Changing a minibinder against a bacterial thioesterase-like protein

The target is a bacterial fluoroacetyl-CoA-specific thioesterase-like domain-containing protein.

Target sequence: MREITIGTAHTSTLKVGEGDTAVALGSGDLRVLGTPAMAALMENAALSAIAPLLDETESSVGISLNITHDRATGIGDSVSATAVVTAVEGRRIDFEISASDSSGTRIGGGTHARFVVNVEKFMSKIEK

Starting binder sequence: SLMLEFYYVALENDELLEVYRAKMAGRSDPADARRVFEKYRAQLEKDFGKLFEEVARMFGVDFS

Computed backbone of the complex, before any changes:
């Protein structure tokens, strides 16, 4: 893993479709952006921020996600999630994460942590 | 959690994995854990940075 500096960031964007709704994901019964879909976009932003700094044999896995979902978003709107590195301690990388709709209104946010792993070793020894 | 991070590092080293498994099974042995942690100290300090001493304390090992 190469040096990861505090402030390293990425923004991932999603146009809310039927498959991103709470009803489609099983996390609610309304056709609005599901919290799991917002969370996945936030995690993707964090993953994407550091992926270029990892070796070809490495990946990162999420080890915590602490968020609030503060505003509902309908089908057809675009949402953006931004992750910013706030700390690096050995192989642990901490992020501040947030999401906004197309008008720039915050719809959620919080913190996320990822841990850098060797892909082959990690996958070969996962215990049930 | 820090224990989860240790587990992920331990997946890369059979002796560390046995230290983890002993702890989870309630068979903790701080003397054996110290032996293993000293053997792999350089790598563990790289993997955990400033948290290495806290990791060791989870297994009853004090590096001072």
């Amino acid at each position: 893993m190469r040096e990861i500096t505090i402030g390293t960031a990425h923004t991932s964007t999603l146009k809310v479709g039927e498959g991103d709704t709470a009803v489609a994901l099983g996390s609610g019964d309304l056709r609005v952006l599901g919290t799991p879909a917002m969370a996945a976009l936030m995690e993707n932003a964090a993953l994407s921020a550091i992926a270029p700094l990892l070796d070809e044999t490495e990946s990162s896995v999420g080890i915590s996600l602490n968020i609030t979902h503060d505003r509902a978003t309908g089908i057809g709107d675009s949402v953006s999630a931004t992750a910013v590195v706030t700390a690096v301690e050995g192989r642990r990388i901490d992020f501040e994460i947030s999401a906004s709709d197309s008008s720039g209104t915050r719809i959620g946010g919080g913190t996320h942590a990822r841990f850098v792993v060797n892909v082959e070793k990690f996958m070969s020894k996962i215990e049930k | 959690s820090l224990m989860l991070e240790f587990y992920y590092v331990a997946l890369e080293n059979d002796e560390l994995l046995e230290v983890y498994r002993a702890k989870m099974a309630g068979r903790s042995d701080p003397a054996d854990a110290r032996r293993v942690f000293e053997k792999y100290r350089a790598q563990l300090e790289k993997d955990f940075g400033k948290l290495f001493e806290e990791v060791a304390r989870m297994f009853g090992v004090d590096f001072s």

All structures and binding effects here are computed predictions, not laboratory measurements.

What is the binding outcome of L4P, L11F and D47N? The binder's L4 rests on target I63, its L11 lies against target F122 and K125, and its D47 holds target R91 through packing, a salt bridge and a backbone hydrogen bond.

Prediction: A reduction, so the starting sequence remains the working design. N47 hydrogen-bonds to R91 but loses the salt bridge, and binder E12 loses its hydrogen bond to the backbone of target N118. The missing charge and a helix-straining proline are both plausible causes.

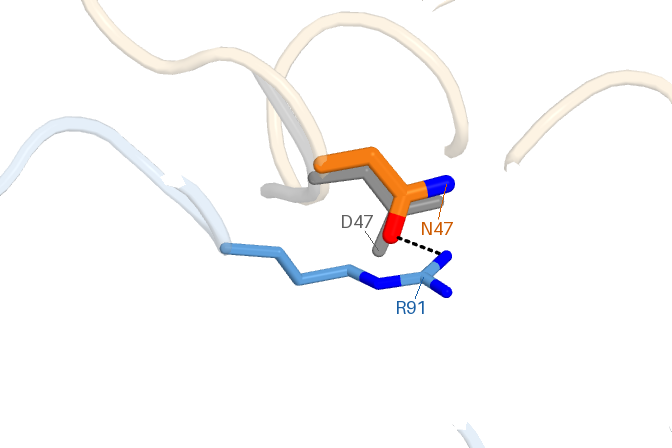
D47N beside target R91, with the old side chain in gray, the new one in orange and the target in blue. Throughout, dashed lines are the polar contacts of just the one model drawn; the text follows the consensus of the predictions, so the two can differ.

How would binding shift if the binder took on Y8W and F48S? Y8 sits on a hydrophobic patch formed by target V61, I63, F115 and F122, while F48 only grazes target E89, G90 and F115.

Prediction: It would likely weaken sharply. The model cannot place this variant reliably. Tryptophan may be too large for the patch, or serine may remove bulk that supports the binder's fold.

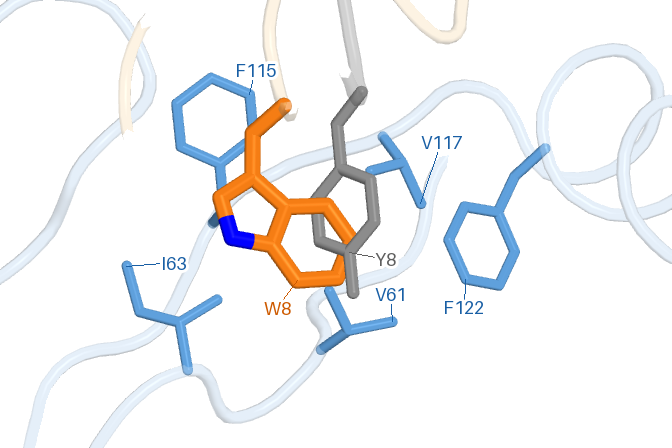
Y8W with target V61, I63, F115, V117 and F122.

Is a variant with L11F, L17Y and K50A affinity-enhancing, affinity-reducing or neutral? L11 touches target F122 and K125, and L17 just reaches K125. K50 leans on target E89 and hydrogen-bonds to it through the binder's backbone.

Prediction: Affinity-enhancing, and all three changes enter the working design. F11 keeps leucine's partners and adds target I126, Y17 settles against K125, and A50 retains the backbone bond. The two rings probably cover this target helix more fully, outweighing losses that include binder D14's salt bridge to K125.

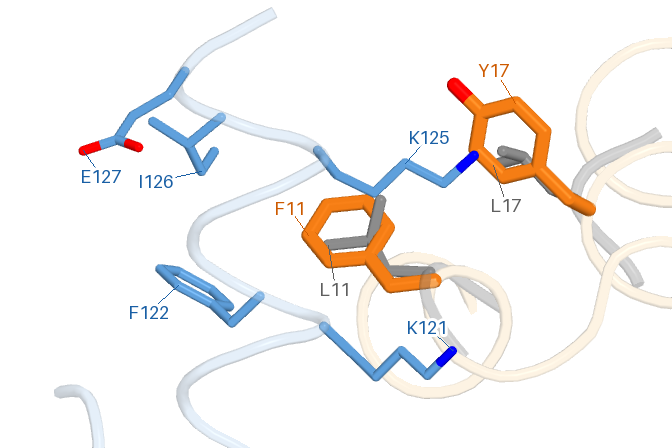
L11F and L17Y with target K121, F122, K125, I126 and E127.

What happens to binding with L4A, E5D and D47R? L4 touches target I63, and D47 pairs with target R91. E5 lies across target I63, R92 and F115 and forms a salt bridge with R92.

Prediction: A large reduction, with no dependable bound structure. R47 would put a positive charge beside R91, where an acid provided attraction. The shorter side chains at positions 4 and 5 may also fall short of their partners.

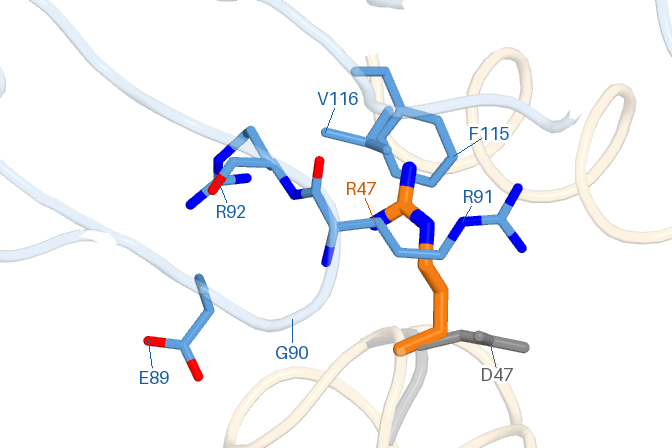
D47R overlaid on the working design's pose, with target residues including E89, R91 and R92.

How would binding respond to F48Y and A50V? F48 brushes target E89, G90 and F115, and the backbone of A50 bonds to E89.

Prediction: It would likely become much weaker, and the binder's position is uncertain. Tyrosine's hydroxyl may be hard to accommodate, or branched valine may distort the loop that presents the backbone bond.

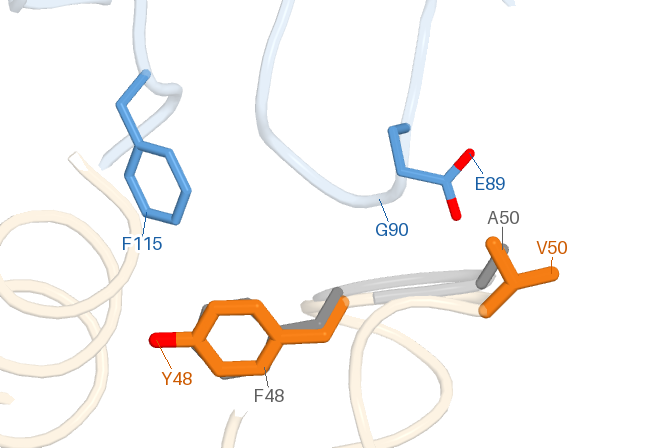
F48Y and A50V near target E89, G90 and F115.

Does F11L alone enhance affinity, reduce it or leave it unchanged? F11, in the binder's first helix, contacts target F122, K125 and I126.

Prediction: Strongly affinity-reducing, so F11 stays. Leucine still meets F122 and K125 but misses I126. Binder Y8 regains a contact with target I63, and binder E12 its bond to target N118, without making up the difference. This single change shows that phenylalanine matters in the working design, probably because its ring reaches farther along the target helix.

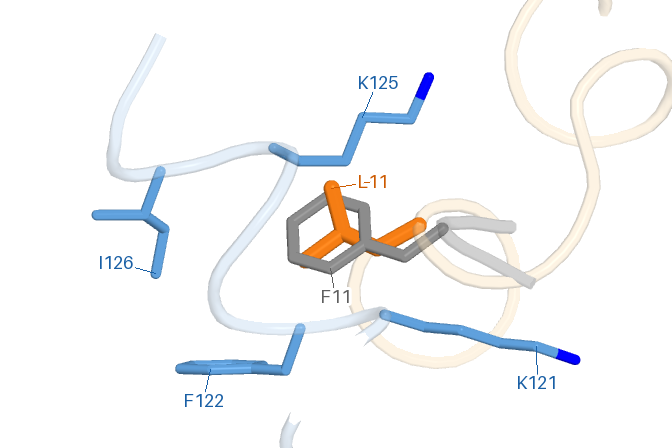
F11L with target K121, F122, K125 and I126.

What is the outcome for binding of F11Y with Y17F? Both existing rings touch target K125, and F11 also meets target F122 and I126.

Prediction: A large reduction, leaving no trustworthy arrangement of the complex. In effect, a hydroxyl moves from one ring to the other. It may be unwelcome among the hydrophobic partners of position 11, missed at position 17, or both.

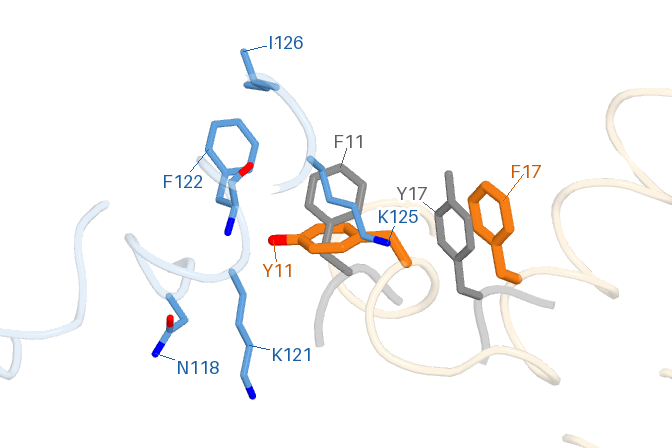
F11Y and Y17F with target N118, K121, F122, K125 and I126.

How would binding move if the binder carried L4H and A50R? L4 sits against target I63, while A50 makes its backbone bond to target E89.

Prediction: It would likely drop steeply. No clear binding mode emerges, even though arginine could in principle pair with E89. Polar histidine may be a poor partner for I63, but its effect cannot be separated from that of the loop change.

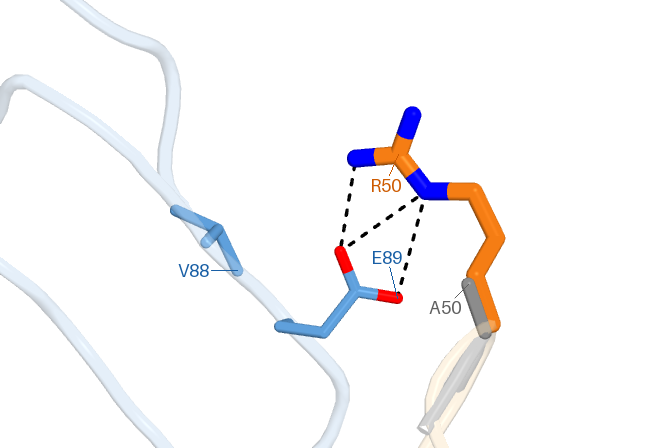
A50R near target V88 and E89.

Should L51D be classed as affinity-enhancing, affinity-reducing or neutral? L51, in the binder's fourth helix, rests against target E89.

Prediction: Affinity-enhancing, and D51 joins the working design. The aspartate gives up the E89 contact and forms a salt bridge with target R92, which also pairs with binder E5. A further acid at this arginine appears to be worth more than a leucine against a glutamate.

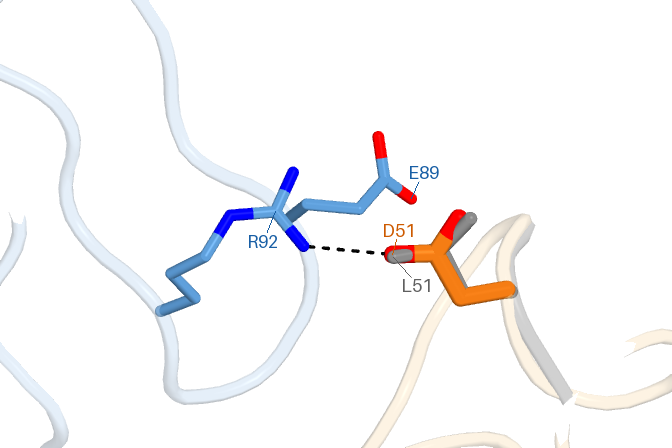
L51D with target E89 and R92.

What do E15D, K23A and K46E do to binding? E15 and K23, in the binder's second helix, make no lasting target contact. K46, in the third, only skims target G90 and R91.

Prediction: A reduction. The new residues remain just as peripheral, so the contacts do not explain it. One possibility is that aspartate, a poorer helix former than glutamate, loosens the second helix.

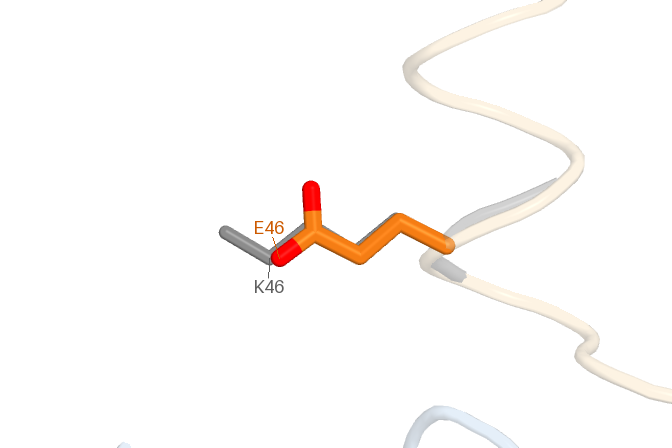
K46E, with no target residue close enough to draw.

How would binding change with Y20H, R21D and K46E? Y20 and R21 sit in the second helix without a consistent target partner, and K46 lies at the fringe of target G90 and R91.

Prediction: It would likely weaken greatly, with no reliable placement of the binder. Since no firm interface contact is replaced, the cause may be internal, such as the charge reversal at position 21 upsetting the fold.

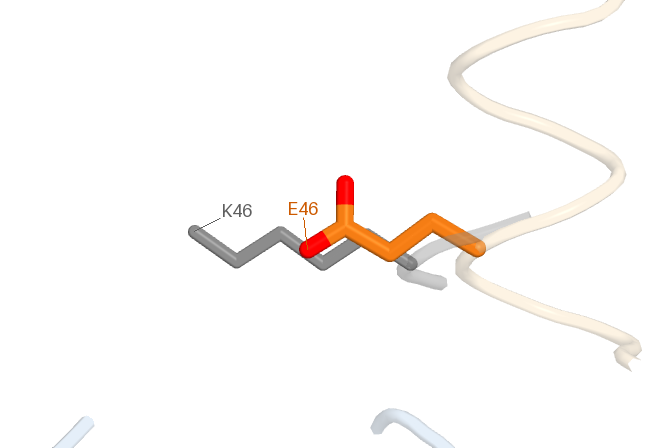
K46E in this variant, with no target residue within drawing range.

Is the pairing of K46E and F63L enhancing, reducing or neutral for affinity? K46 makes only glancing contact with target G90 and R91, and F63, near the binder's end, has no regular target partner.

Prediction: Neutral, and neither change is kept. E46 stays marginal and L63 gains no contact, so an acid merely in the neighborhood of R91 brings no evident benefit. The result also suggests that the losses in the previous two variants owe more to their other changes than to K46E.

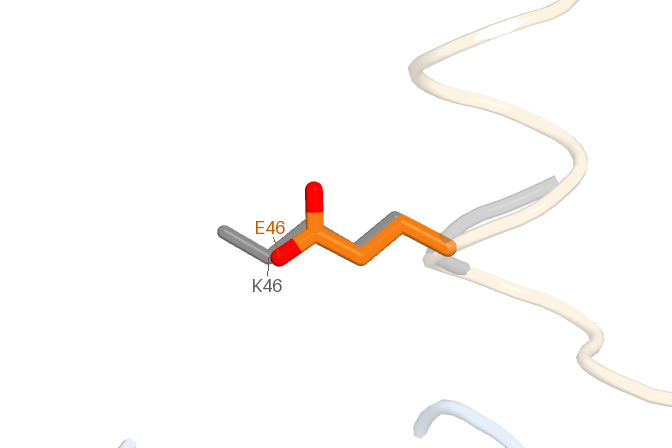
K46E on the binder, with no target residue near enough to show.

What is the binding outcome of D47E alone? D47, in the third helix, nestles against R91 in a target loop, with both a salt bridge and a backbone-to-backbone hydrogen bond.

Prediction: A large reduction, and the complex is no longer well defined. The charge is the same and the side chain is just one carbon longer. Aspartate's geometry probably lets the salt bridge and backbone bond form together in a way that glutamate's does not.

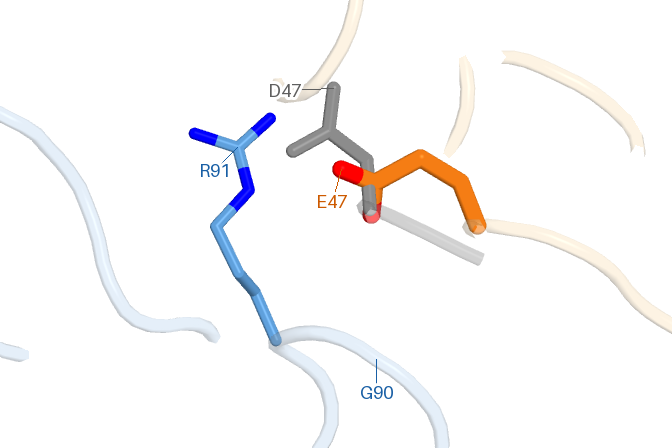
D47E beside target G90 and R91.

How would binding shift under Y8F, E12R and F48M? Y8 now covers target V61, I63, F115, V117 and F122. E12 forms a salt bridge with target R91 and touches target K121, while F48 remains at the edge of the interface.

Prediction: It would likely weaken severely, with no convincing bound position. An arginine facing R91 and K121 is the clearest suspect, although the lost hydroxyl at position 8 or ring at position 48 could contribute.

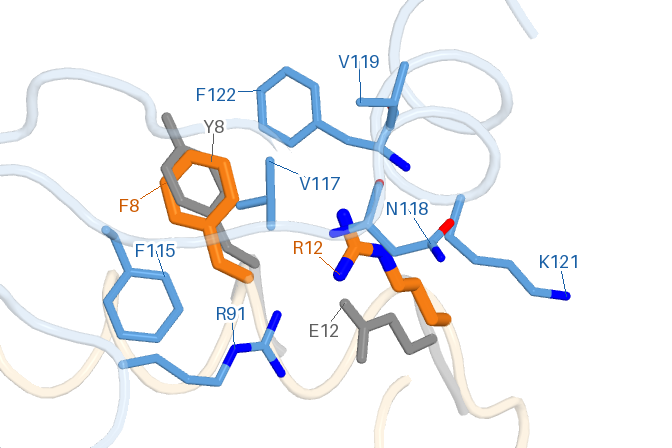
Y8F and E12R overlaid on the working design's pose, with target residues including R91, F115, K121 and F122.

Would E5W with A50K count as affinity-enhancing, affinity-reducing or neutral? E5 pairs with target R92 and lies on target I63 and F115, and A50 bonds to target E89 through its backbone.

Prediction: Strongly affinity-reducing. The model is unsure where the binder sits. Tryptophan might seem suited to I63 and F115, but it cannot keep the salt bridge and may crowd the site. Lysine is tolerated at position 50 in the starting design, which makes E5W the likelier cause.

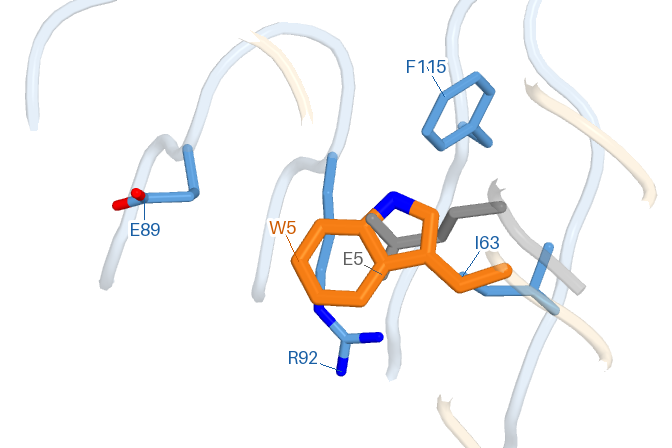
E5W with target I63, E89, R92 and F115.

What becomes of binding with L4G and E12R? L4 covers target I63, and E12 engages target R91 and K121.

Prediction: A large reduction, without a credible structure of the complex. Glycine removes a hydrophobic side chain and tends to fray helices, while R12 again brings like charges together. Either could account for the loss.

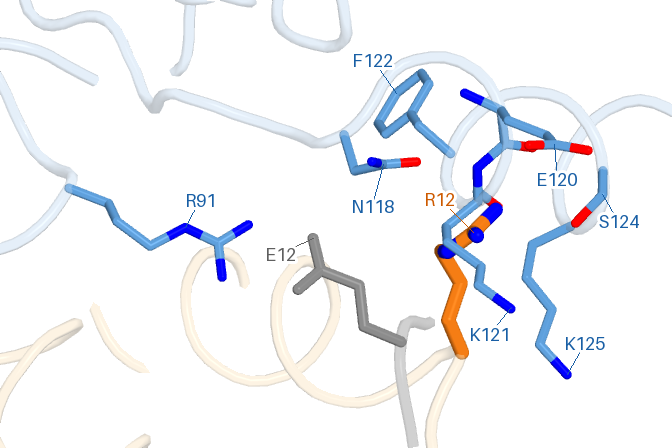
E12R overlaid on the working design's pose, with target residues including R91, N118 and K121.

How would binding fare with F11A and E12D? F11 spans target F122, K125 and I126, and its neighbor E12 reaches target R91 and K121.

Prediction: It would likely fall a long way, and the new contacts cannot be assigned. Alanine removes even more of the side chain than the leucine already tried at position 11. Aspartate keeps the charge at position 12 but may be too short to use it.

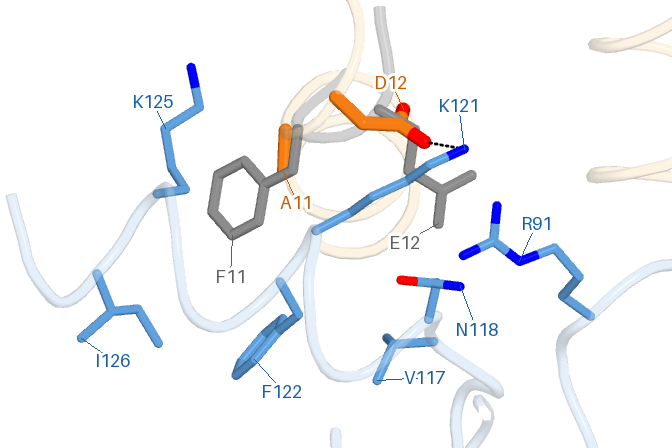
F11A and E12D with target residues including R91, K121, F122, K125 and I126.

Is a variant with Y20H and D32E affinity-enhancing, affinity-reducing or neutral? Neither Y20, in the second helix, nor D32, in the third, has a persistent contact with the target.

Prediction: Affinity-enhancing, and the working design takes both changes. H20 and E32 have no steady target partners either, so their contacts leave the gain unexplained. Glutamate may stabilize its helix better than aspartate, but neither change is tested alone.

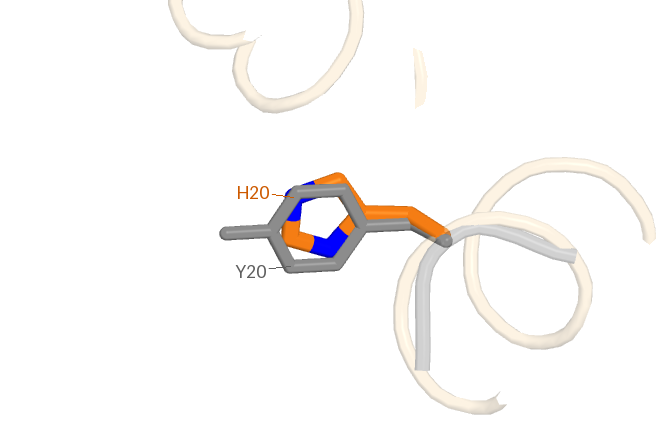
Y20H, with no target residue close enough to appear.

What is the effect on binding of E5F and E12L? E5 pairs with target R92 and touches target I63 and F115. E12 pairs with target R91, touches target K121 and, in this working design, hydrogen-bonds to the backbone of target N118.

Prediction: A large reduction, with no secure docking position. Hydrophobic side chains cannot supply either salt bridge or the hydrogen bond, and any extra packing is apparently too little to compensate.

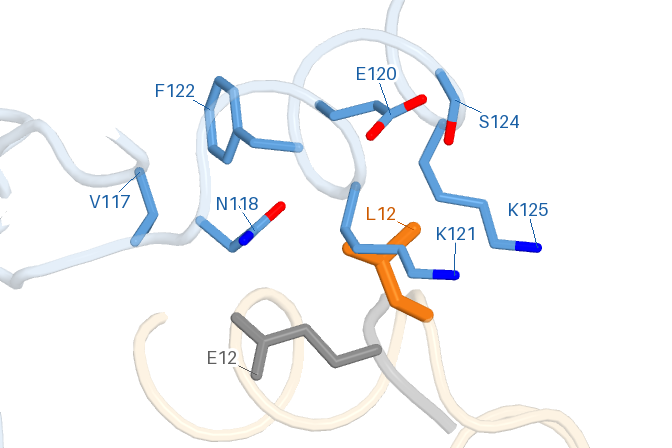
E12L overlaid on the working design's pose, with target residues including N118, K121 and F122.

The best design overall carries L11F, L17Y, Y20H, D32E, K50A and L51D. It is predicted to bind far better than the start, and its interface is modelled with confidence.

Final sequence: SLMLEFYYVAFENDELYEVHRAKMAGRSDPAEARRVFEKYRAQLEKDFGADFEEVARMFGVDFS

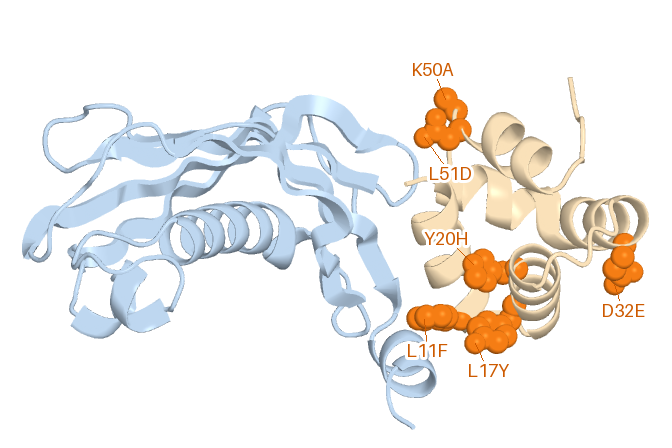
The final complex, with the target in pale blue, the binder in pale orange and side chains that differ from the start as orange spheres.

The predictions favor a binder that covers the target's hydrophobic surface and places acids precisely against its R91 and R92. The first helix does most of the covering, with L4 on target I63, V9 on target F115, and Y8 on target V61, F115, V117 and F122. Phenylalanine is favored over leucine at position 11, where it reaches target I126 as well as F122 and K125. Binder Y17 adds another ring against K125.

Among the charged positions, binder E5 and D51 pair with target R92, while binder E12 and D47 pair with target R91. Length matters along with charge at position 47, where aspartate is strongly favored over glutamate. Binder position 50 bonds to target E89 through its backbone, so a small alanine is enough.

The predictions disfavor variants that remove or reverse the acids at binder positions 5, 12 and 47, shrink F11, or replace L4, Y8 or F48. Most of those changes come bundled with others, so the firmest lessons are the ones tested singly: phenylalanine at position 11 and aspartate at positions 47 and 51.